Tuning an antibody Fv against a Bacillales DUF2283 protein

The chemical problem at this site is that charged and greasy side chains lie close together, on a surface assembled from strands, loops and a little helix. A binder has to cover the hydrocarbon while finding partners for the polar groups it takes out of water. The target is a DUF2283 domain-containing protein from Bacillales, possibly just one domain of it. All structures and outcomes here come from computation, not from experiment.

Target sequence: MYVQKENEKINYDKEHDVLYIFIGPPRMAYEDEVSPGIFLRKDDDTDEVIGAIIMGYRKIDIDHLINVIPFQIDFKRINEQFIN

Starting Fv: VH: QVQLLESGGKLVKPGGSLRLSCAASGFTFDDDSMIWIRQAPGKGLEWISYIGSLGLIKIYADSLMGRFTISRDNAKNSLYLQMNSLRTEDTAVYYCARAEVVYDDSGTEAEKIAHWGQGTLVTVSS VL: DIVMTQSPLSLPVTPGEPASISCRSSQSLLYSDGNNYLEWYLQKPGQSPQLLIYLASNRASGVPDRFSGSGSGTDFTLKISRVEAEDAGVYYCMQSLRTKRTFGGGTKVEIK

Co-folded model of the target and the binder:
Amino acid sequence: MYVQKENEKINYDKEHDVLYIFIGPPRMAYEDEVSPGIFLRKDDDTDEVIGAIIMGYRKIDIDHLINVIPFQIDFKRINEQFIN
Amino acid sequence: QVQLLESGGKLVKPGGSLRLSCAASGFTFDDDSMIWIRQAPGKGLEWISYIGSLGLIKIYADSLMGRFTISRDNAKNSLYLQMNSLRTEDTAVYYCARAEVVYDDSGTEAEKIAHWGQGTLVTVSS
Amino acid sequence: DIVMTQSPLSLPVTPGEPASISCRSSQSLLYSDGNNYLEWYLQKPGQSPQLLIYLASNRASGVPDRFSGSGSGTDFTLKISRVEAEDAGVYYCMQSLRTKRTFGGGTKVEIK
């Protein structure tokens, strides 16, 4: 299930339990694993955090996600819209 | 015609709470990110918070130390800022602003901040 | 954070004369798409800021052609070819390369 706006894109791969988060305009990014299965998308030019990739989303403690991801995610709405 | 109208600013004691509102009209509100920017009396402009067009992703200036919450209600074309644990240094005019998506000649997507509200004054004083 | 430094702090100008305002960033604002992510704003007394220039050199809608922006990398200039009384106020540069925007300290243009 995929909800996309130009500056905010959320994609959940239900088969593999991976949540993809994209912030702002499309940019070339590299992936920085900050915790096992949790990657920050970082701008190739500026190193700004412009998203996240969360593997094993259903199994990860949300408090841990809050601690390692430097932007706020509305997990309740994401779970309601994408996980059920 | 694009309009942004802030409201809710008033005098509040330190430690208090206040909710600011921003009413939007004249554009498709849920297409754009929204931003709060503040200006202390006699000082310059400070970006303080950003919210994505769907309201799922939020970013704050470190100086807020978790005391403020940005939110939006796309059905009501409204943006909000909940301010808690207010301090005297939070005294400022608070502006809401629209981050409009634009494209350059090559089709590269960027955000332009051309539309600002008139501001609402928050005073934090004993 | 990207620090934005403006000069001068105050700029008295005679009507009809040119004015020039400098802005310097602590990091290059030139992105790989070829754009410089810098904006200029004017805040007239008692008003909210209004956008003059975006992406370093593009005039916003309705902005007179006496305003022009130039520069690249870390050094940028706003020029007013012939200052008018309505141009009085505080001018701010802002970087838009990062989601967290930062502003210069402002340049107060006064009509003498």

HC and LC mark the binder's heavy and light chains, each numbered sequentially rather than by an antibody scheme. At the start, HC CDR-H2 lies against target Glu8 and a hydrophobic patch around Ile21, Ile23, Phe71 and Ile73. CDR-H3 meets target Glu6, Pro25 and Pro26, while the LC covers the region around target Asp43 to Glu48. Each trial is compared with the template, meaning the best design so far.

Trial 1 changes LC threonine 99 to glycine, and predicted affinity is sharply down. The threonine, in CDR-L3, hydrogen bonds to target Glu48 through both backbone and side chain, and glycine keeps only the backbone bond. Farther off, HC Asp31 loses its salt bridge to target Lys5, and CDR-H2 loses contact with target Val3 and Ile73. Removing the side chain may loosen the loop and shift the whole Fv. The template stays.

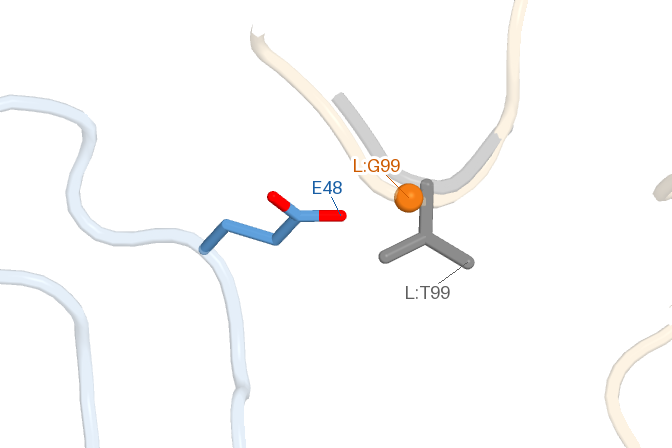
LC threonine 99 to glycine beside target Glu48, with the old side chain in gray, the new one in orange and target residues in blue. Throughout, dashed lines are the polar contacts of just the one model drawn; the description keeps to bonds found in a majority of the models.

Trial 2, HC glycine 52 to lysine, seems to hurt predicted binding badly. This CDR-H2 glycine only grazes target Asn7 and Glu8. A lysine might look like a partner for the glutamate, but the variant cannot be placed reliably on the target. My inference is that a long side chain has no room here, and it is dropped.

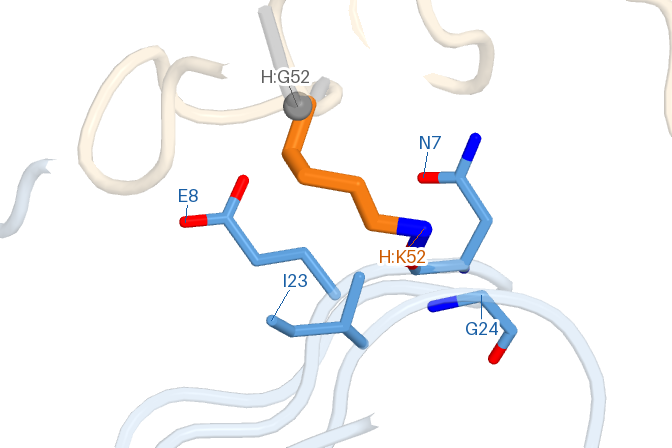
HC glycine 52 to lysine, with target Asn7, Glu8, Ile23 and Gly24.

In trial 3, HC glutamate 109 to leucine produces a gain in predicted binding. The CDR-H3 glutamate rests against target Glu6, Pro25 and Pro26, putting negative charge next to negative charge. Leucine touches the same residues, probably removing the repulsion while suiting the nonpolar proline rings. HC Leu56 also reaches target Ile10 and HC Val101 reaches Asn7, although some CDR-H2 backbone hydrogen bonds go. This becomes the template.

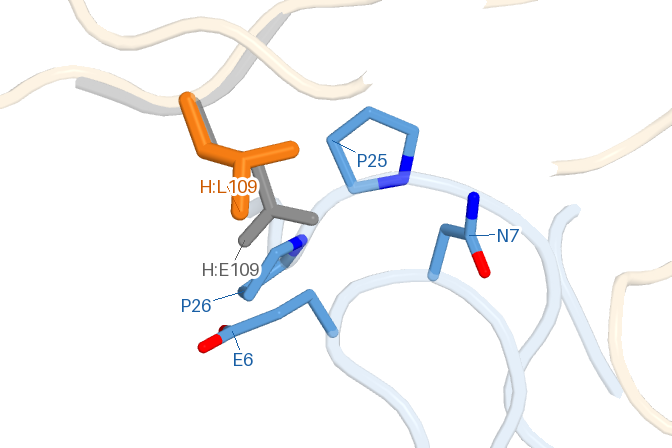
HC glutamate 109 to leucine, with target Glu6, Asn7, Pro25 and Pro26.

The trial 4 binder, bearing HC glycine 52 to serine, is predicted to underperform the template. Serine makes a hydrogen bond to target Glu8, which glycine hardly touches. However, HC Ile57 loses both its backbone bond and its packing with that same glutamate. Even a small side chain apparently crowds the arrangement around Glu8, so a new hydrogen bond can be a bad trade. Glycine stays.

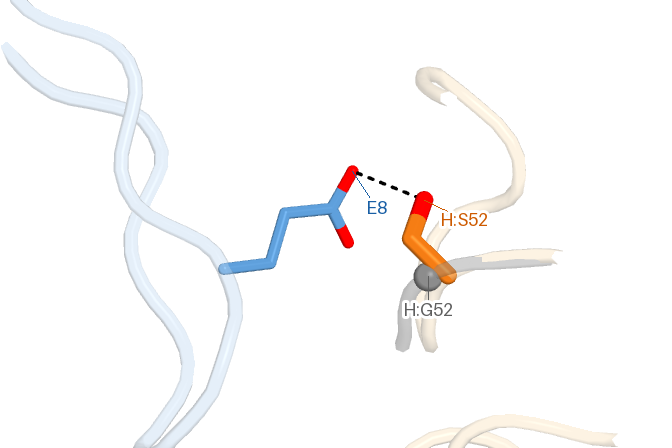
HC glycine 52 to serine, with target Glu8.

Trial 5 combines HC lysine 58 to serine, HC valine 101 to threonine, HC alanine 114 to glycine and LC arginine 98 to leucine. Predicted affinity improves over the template. LC Leu98 lies against target Thr46 and Glu48, giving up the arginine's hydrogen bond to the Thr46 backbone. HC Ser58 keeps the backbone pairing with target Gln72 but not the lysine's packing, and HC Tyr60 loses its hydrogen bond to Gln72.

In CDR-H3, Thr101 only brushes target Asn7, where valine contacts Glu6 and Asn7, and position 114 stays off the interface. These contacts do not readily explain the gain, and no single substitution can take the credit. All four go into the template.

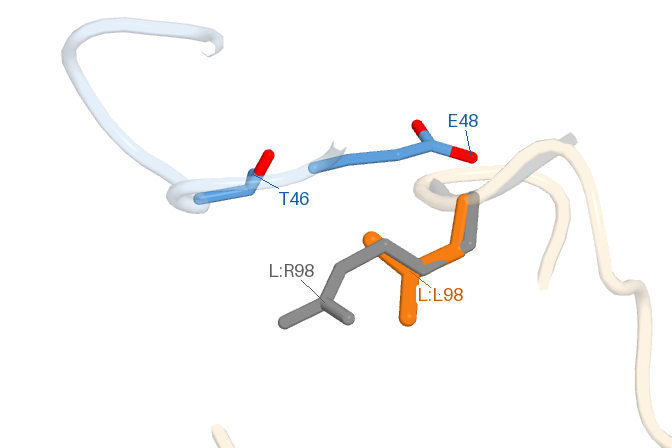
LC arginine 98 to leucine, with target Thr46 and Glu48.

Trial 6 is HC aspartate 32 to glutamate, which basically moves predicted binding nowhere. The CDR-H1 aspartate skims target Asn7, while the longer glutamate reaches and hydrogen bonds to Gln4. Meanwhile HC Asp30 and Asp31 lose their salt bridges to target Lys5. It looks like an even exchange of polar contacts, and the template is unchanged.

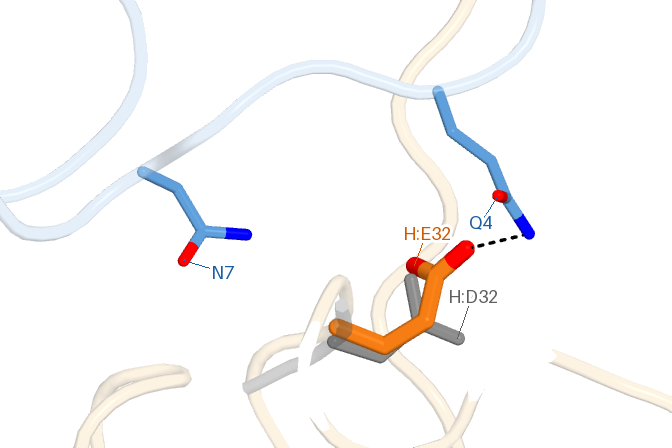
HC aspartate 32 to glutamate, with target Gln4 and Asn7.

For trial 7, HC tyrosine 50 to tryptophan, predicted affinity is up. Tyrosine, at the start of CDR-H2, falls just short of firm contact with target Asn7, Ile23 and Gly24. The larger indole settles against Asn7 and Ile23, and HC Ser53 regains its backbone bond to Asn7. Filling that gap seems to outweigh losses elsewhere, including the contact of HC Leu109 with target Glu6. Trp50 joins the template.

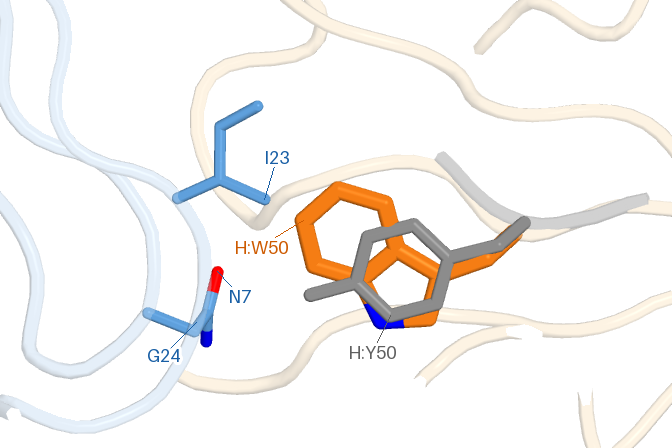
HC tyrosine 50 to tryptophan, with target Asn7, Ile23 and Gly24.

Trial 8, HC serine 58 to lysine, seems not to matter for predicted binding. Restoring the original residue brings back its packing against target Gln72, along with the hydrogen bond from HC Tyr60. Both versions keep the backbone pairing with Gln72, which is probably this position's real job. It also suggests that serine contributes little to the gain in trial 5, though the template keeps it.

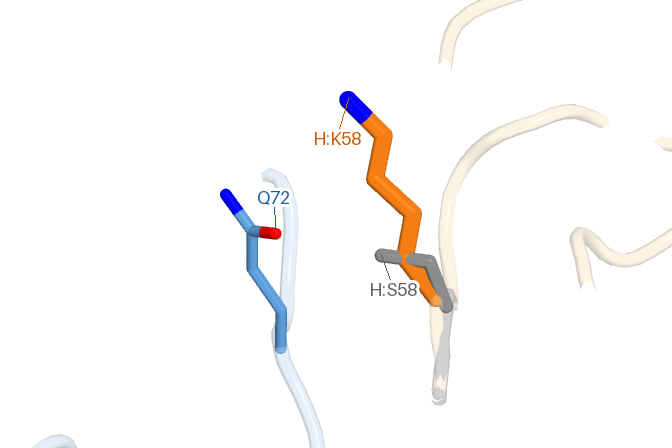
HC serine 58 to lysine, with target Gln72.

Trial 9 introduces HC alanine 110 to threonine and produces no net change in predicted binding. Either residue sits in CDR-H3 at the fringe of target Pro25, so the added hydroxyl and methyl appear to have little to work with. HC Leu109 touches target Glu6 again, to no evident benefit. Alanine stays.

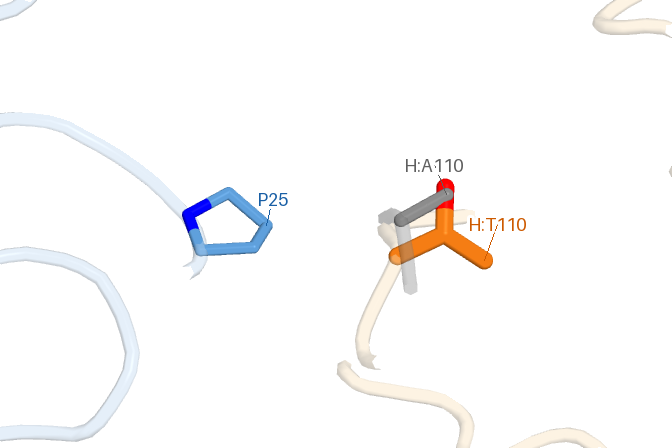
HC alanine 110 to threonine, with target Pro25.

Trial 10 bears HC leucine 54 to isoleucine, HC isoleucine 57 to leucine, HC isoleucine 59 to phenylalanine and LC tyrosine 37 to leucine. It is predicted to underperform the template. HC Ile54 keeps the leucine's contacts with target Val3, Gln4, Lys5, Glu8 and Arg77. HC Leu57 remains in the hydrophobic patch but loses target Ile23, HC Phe59 touches Ile23 and adds Phe71, and LC position 37 still only grazes target Arg27. The patch may be sensitive to side-chain shape, but the loss cannot be pinned on one substitution. None is kept.

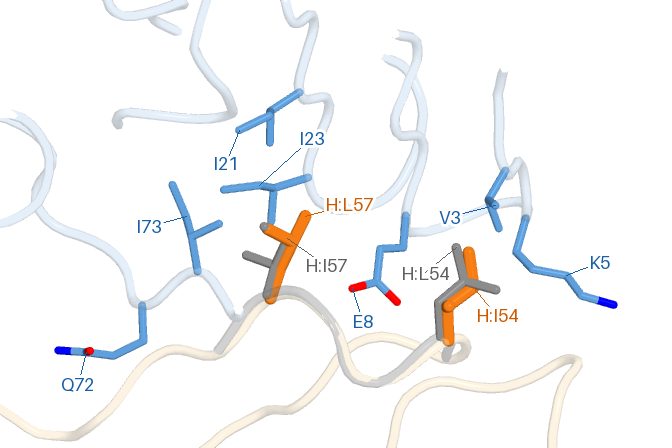
HC isoleucine 57 to leucine and HC leucine 54 to isoleucine, with target Val3, Lys5, Glu8, Ile21, Ile23, Gln72 and Ile73.

With HC leucine 56 to phenylalanine in trial 11, predicted affinity holds at the template's level. Leucine leans on target Arg77, and the ring extends that to Val3, Glu8, Ile10 and Ile78 while keeping the backbone bonds to Glu8 and Asp74. HC Leu54 loses its packing against Glu8, which may offset some of this. There is apparently room for a larger hydrophobe but no reward, so leucine stays.

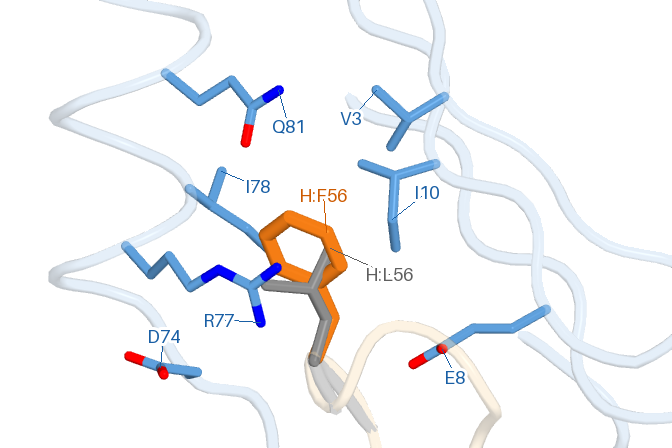
HC leucine 56 to phenylalanine, with target Val3, Glu8, Ile10, Asp74, Arg77 and Ile78.

Trial 12 brings together HC glycine 52 to glutamine, HC leucine 54 to phenylalanine, HC serine 58 to glycine and LC tyrosine 37 to arginine. The set pushes predicted binding steeply downward. In the template, HC Leu54 and Ser58 make backbone bonds to the target, while the other positions are at the edge of contact. The variant has no dependable bound structure to compare. Gln52 is the natural suspect given the lysine and serine results, but it is not isolated here. The template stands.

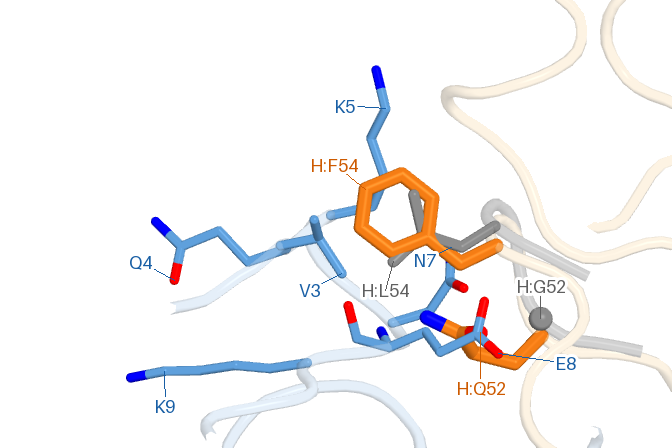
HC leucine 54 to phenylalanine and HC glycine 52 to glutamine, laid onto the template's pose, with target Val3, Gln4, Lys5, Asn7, Glu8 and Lys9.

In trial 13, HC isoleucine 57 to histidine, predicted affinity is far down. Isoleucine nestles among target Glu8, Ile10, Ile21, Ile23, Phe71 and Ile73. Histidine touches them all and adds a hydrogen bond to Glu8, although HC Trp50 loses target Asn7. The likely cost is burying a flat, polar ring among hydrocarbon side chains, since touching the same neighbors does not mean fitting them equally well. Isoleucine stays.

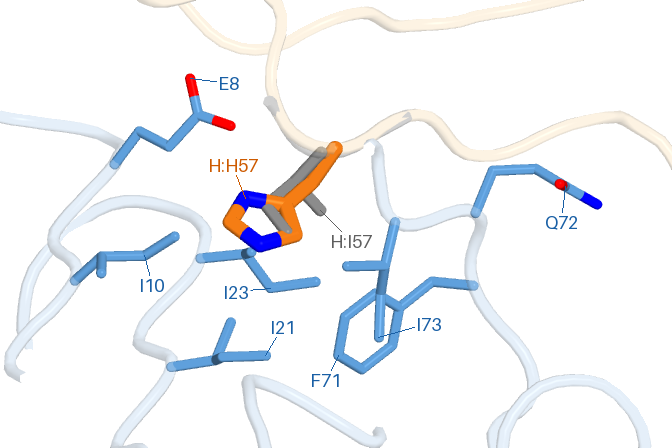
HC isoleucine 57 to histidine, with target Glu8, Ile10, Ile21, Ile23, Phe71, Gln72 and Ile73.

Trial 14, LC tyrosine 37 to arginine alone, seems to make no difference to predicted binding. The CDR-L1 tyrosine just brushes target Arg27, and the arginine makes no lasting contact. LC Leu97 loses its backbone bond to Arg27 without apparent cost. This points toward the HC substitutions as the trouble in trial 12. The template keeps tyrosine.

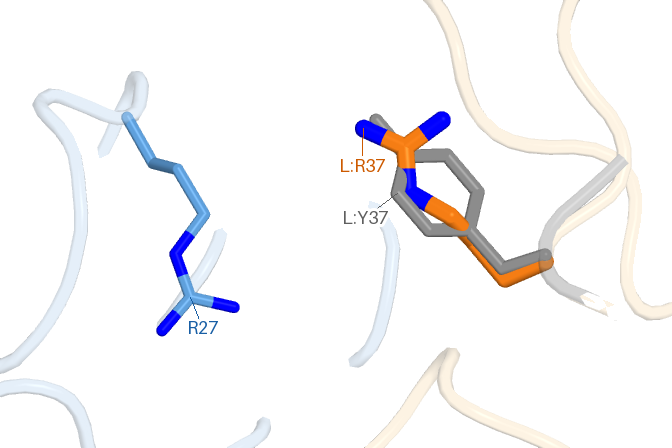
LC tyrosine 37 to arginine, with target Arg27.

Trial 15 introduces HC isoleucine 57 to lysine and produces a large loss in predicted binding. Lysine retains contact with target Ile23 and Phe71 and hydrogen bonds to the Val49 backbone, but it lets go of Glu8, Ile10, Ile21 and Ile73. The salt bridge from HC Asp31 to target Lys5 goes too. As with histidine, the patch appears to reject a polar group even when it finds a partner. Lysine is dropped.

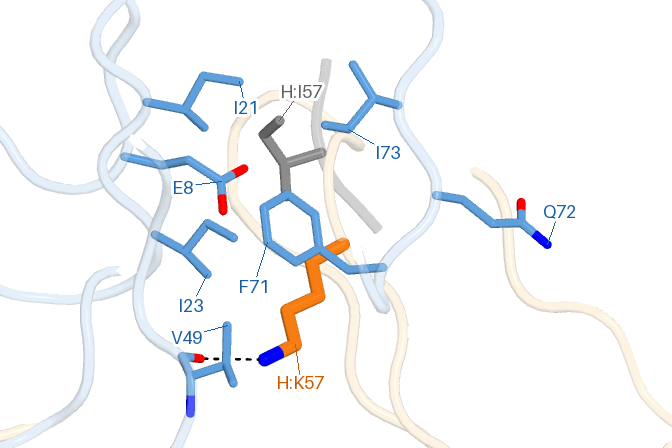
HC isoleucine 57 to lysine, with target Glu8, Ile21, Ile23, Val49, Phe71, Gln72 and Ile73.

The trial 16 binder, bearing LC threonine 99 to tyrosine, is predicted to perform like the template. Tyrosine loses the side-chain hydrogen bond to target Glu48 but keeps the backbone one, lies against Glu48 and Ile23, and bonds to the Gly24 backbone. Together with the glycine result, this suggests that the position needs a side chain that engages the target, with some freedom in how. Threonine stays.

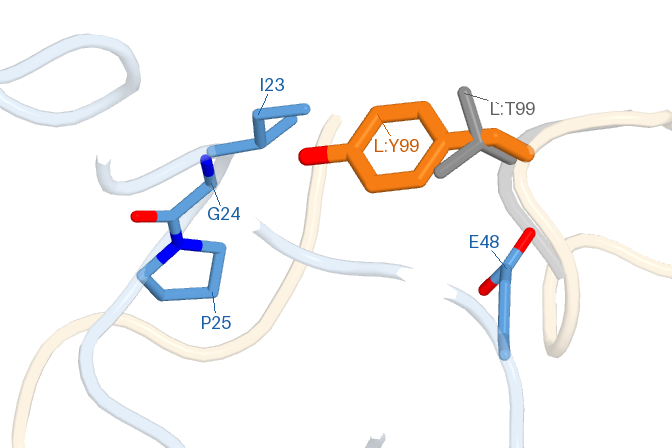
LC threonine 99 to tyrosine, with target Ile23, Gly24, Pro25 and Glu48.

With LC leucine 98 to valine in trial 17, predicted affinity is retained. Both residues rest against target Thr46 and Glu48, so the shorter hydrophobe seems sufficient. Leucine remains in the template.

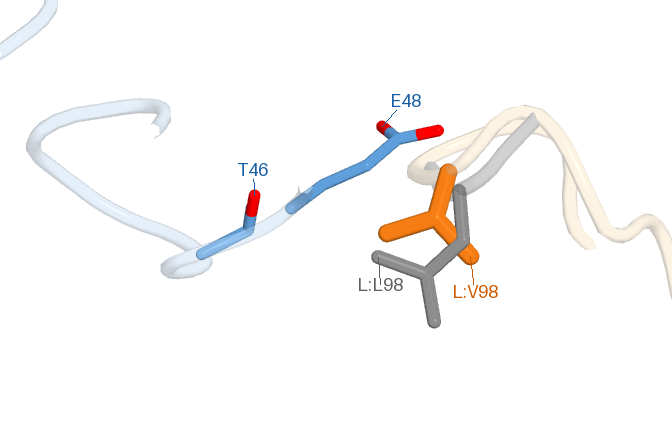
LC leucine 98 to valine, with target Thr46 and Glu48.

The best design overall is the template from trial 7, which has a confidently modelled interface and is predicted to bind far better than the start. It carries HC Trp50, Ser58, Thr101, Leu109 and Gly114, plus LC Leu98.

Final Fv: VH: QVQLLESGGKLVKPGGSLRLSCAASGFTFDDDSMIWIRQAPGKGLEWISWIGSLGLISIYADSLMGRFTISRDNAKNSLYLQMNSLRTEDTAVYYCARAETVYDDSGTLAEKIGHWGQGTLVTVSS VL: DIVMTQSPLSLPVTPGEPASISCRSSQSLLYSDGNNYLEWYLQKPGQSPQLLIYLASNRASGVPDRFSGSGSGTDFTLKISRVEAEDAGVYYCMQSLLTKRTFGGGTKVEIK

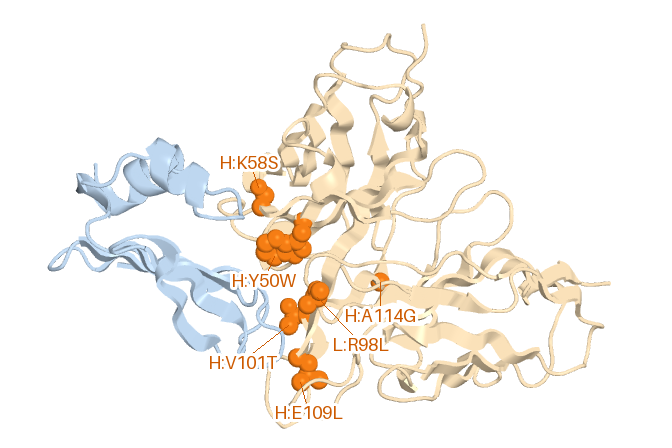
The final complex, with the target in pale blue, the binder in pale orange and side chains that differ from the start as orange spheres.

So what does this target want? The predictions favor an interface built on HC CDR-H2, whose backbone bonds to target Asn7, Glu8, Gln72, Asp74 and Arg77. They favor an aliphatic side chain at HC 57, with isoleucine the best of those tried, glycine at HC 52, and a large aromatic at HC 50 to reach target Asn7 and Ile23. At HC 109, near target Glu6 and the prolines, they prefer leucine to an acid, probably more for the charge removed than for any contact made.

On the LC, Tyr31 and Ser32 meet target Asp43 and Asp45 but go untested. The predictions accept leucine or valine at LC 98 and threonine or tyrosine at LC 99, and they are indifferent to the single substitutions tried at HC 32, 56, 58 and 110 and at LC 37. They argue against any side chain at HC 52, a polar or charged one at HC 57, negative charge beside target Glu6, and glycine at LC 99.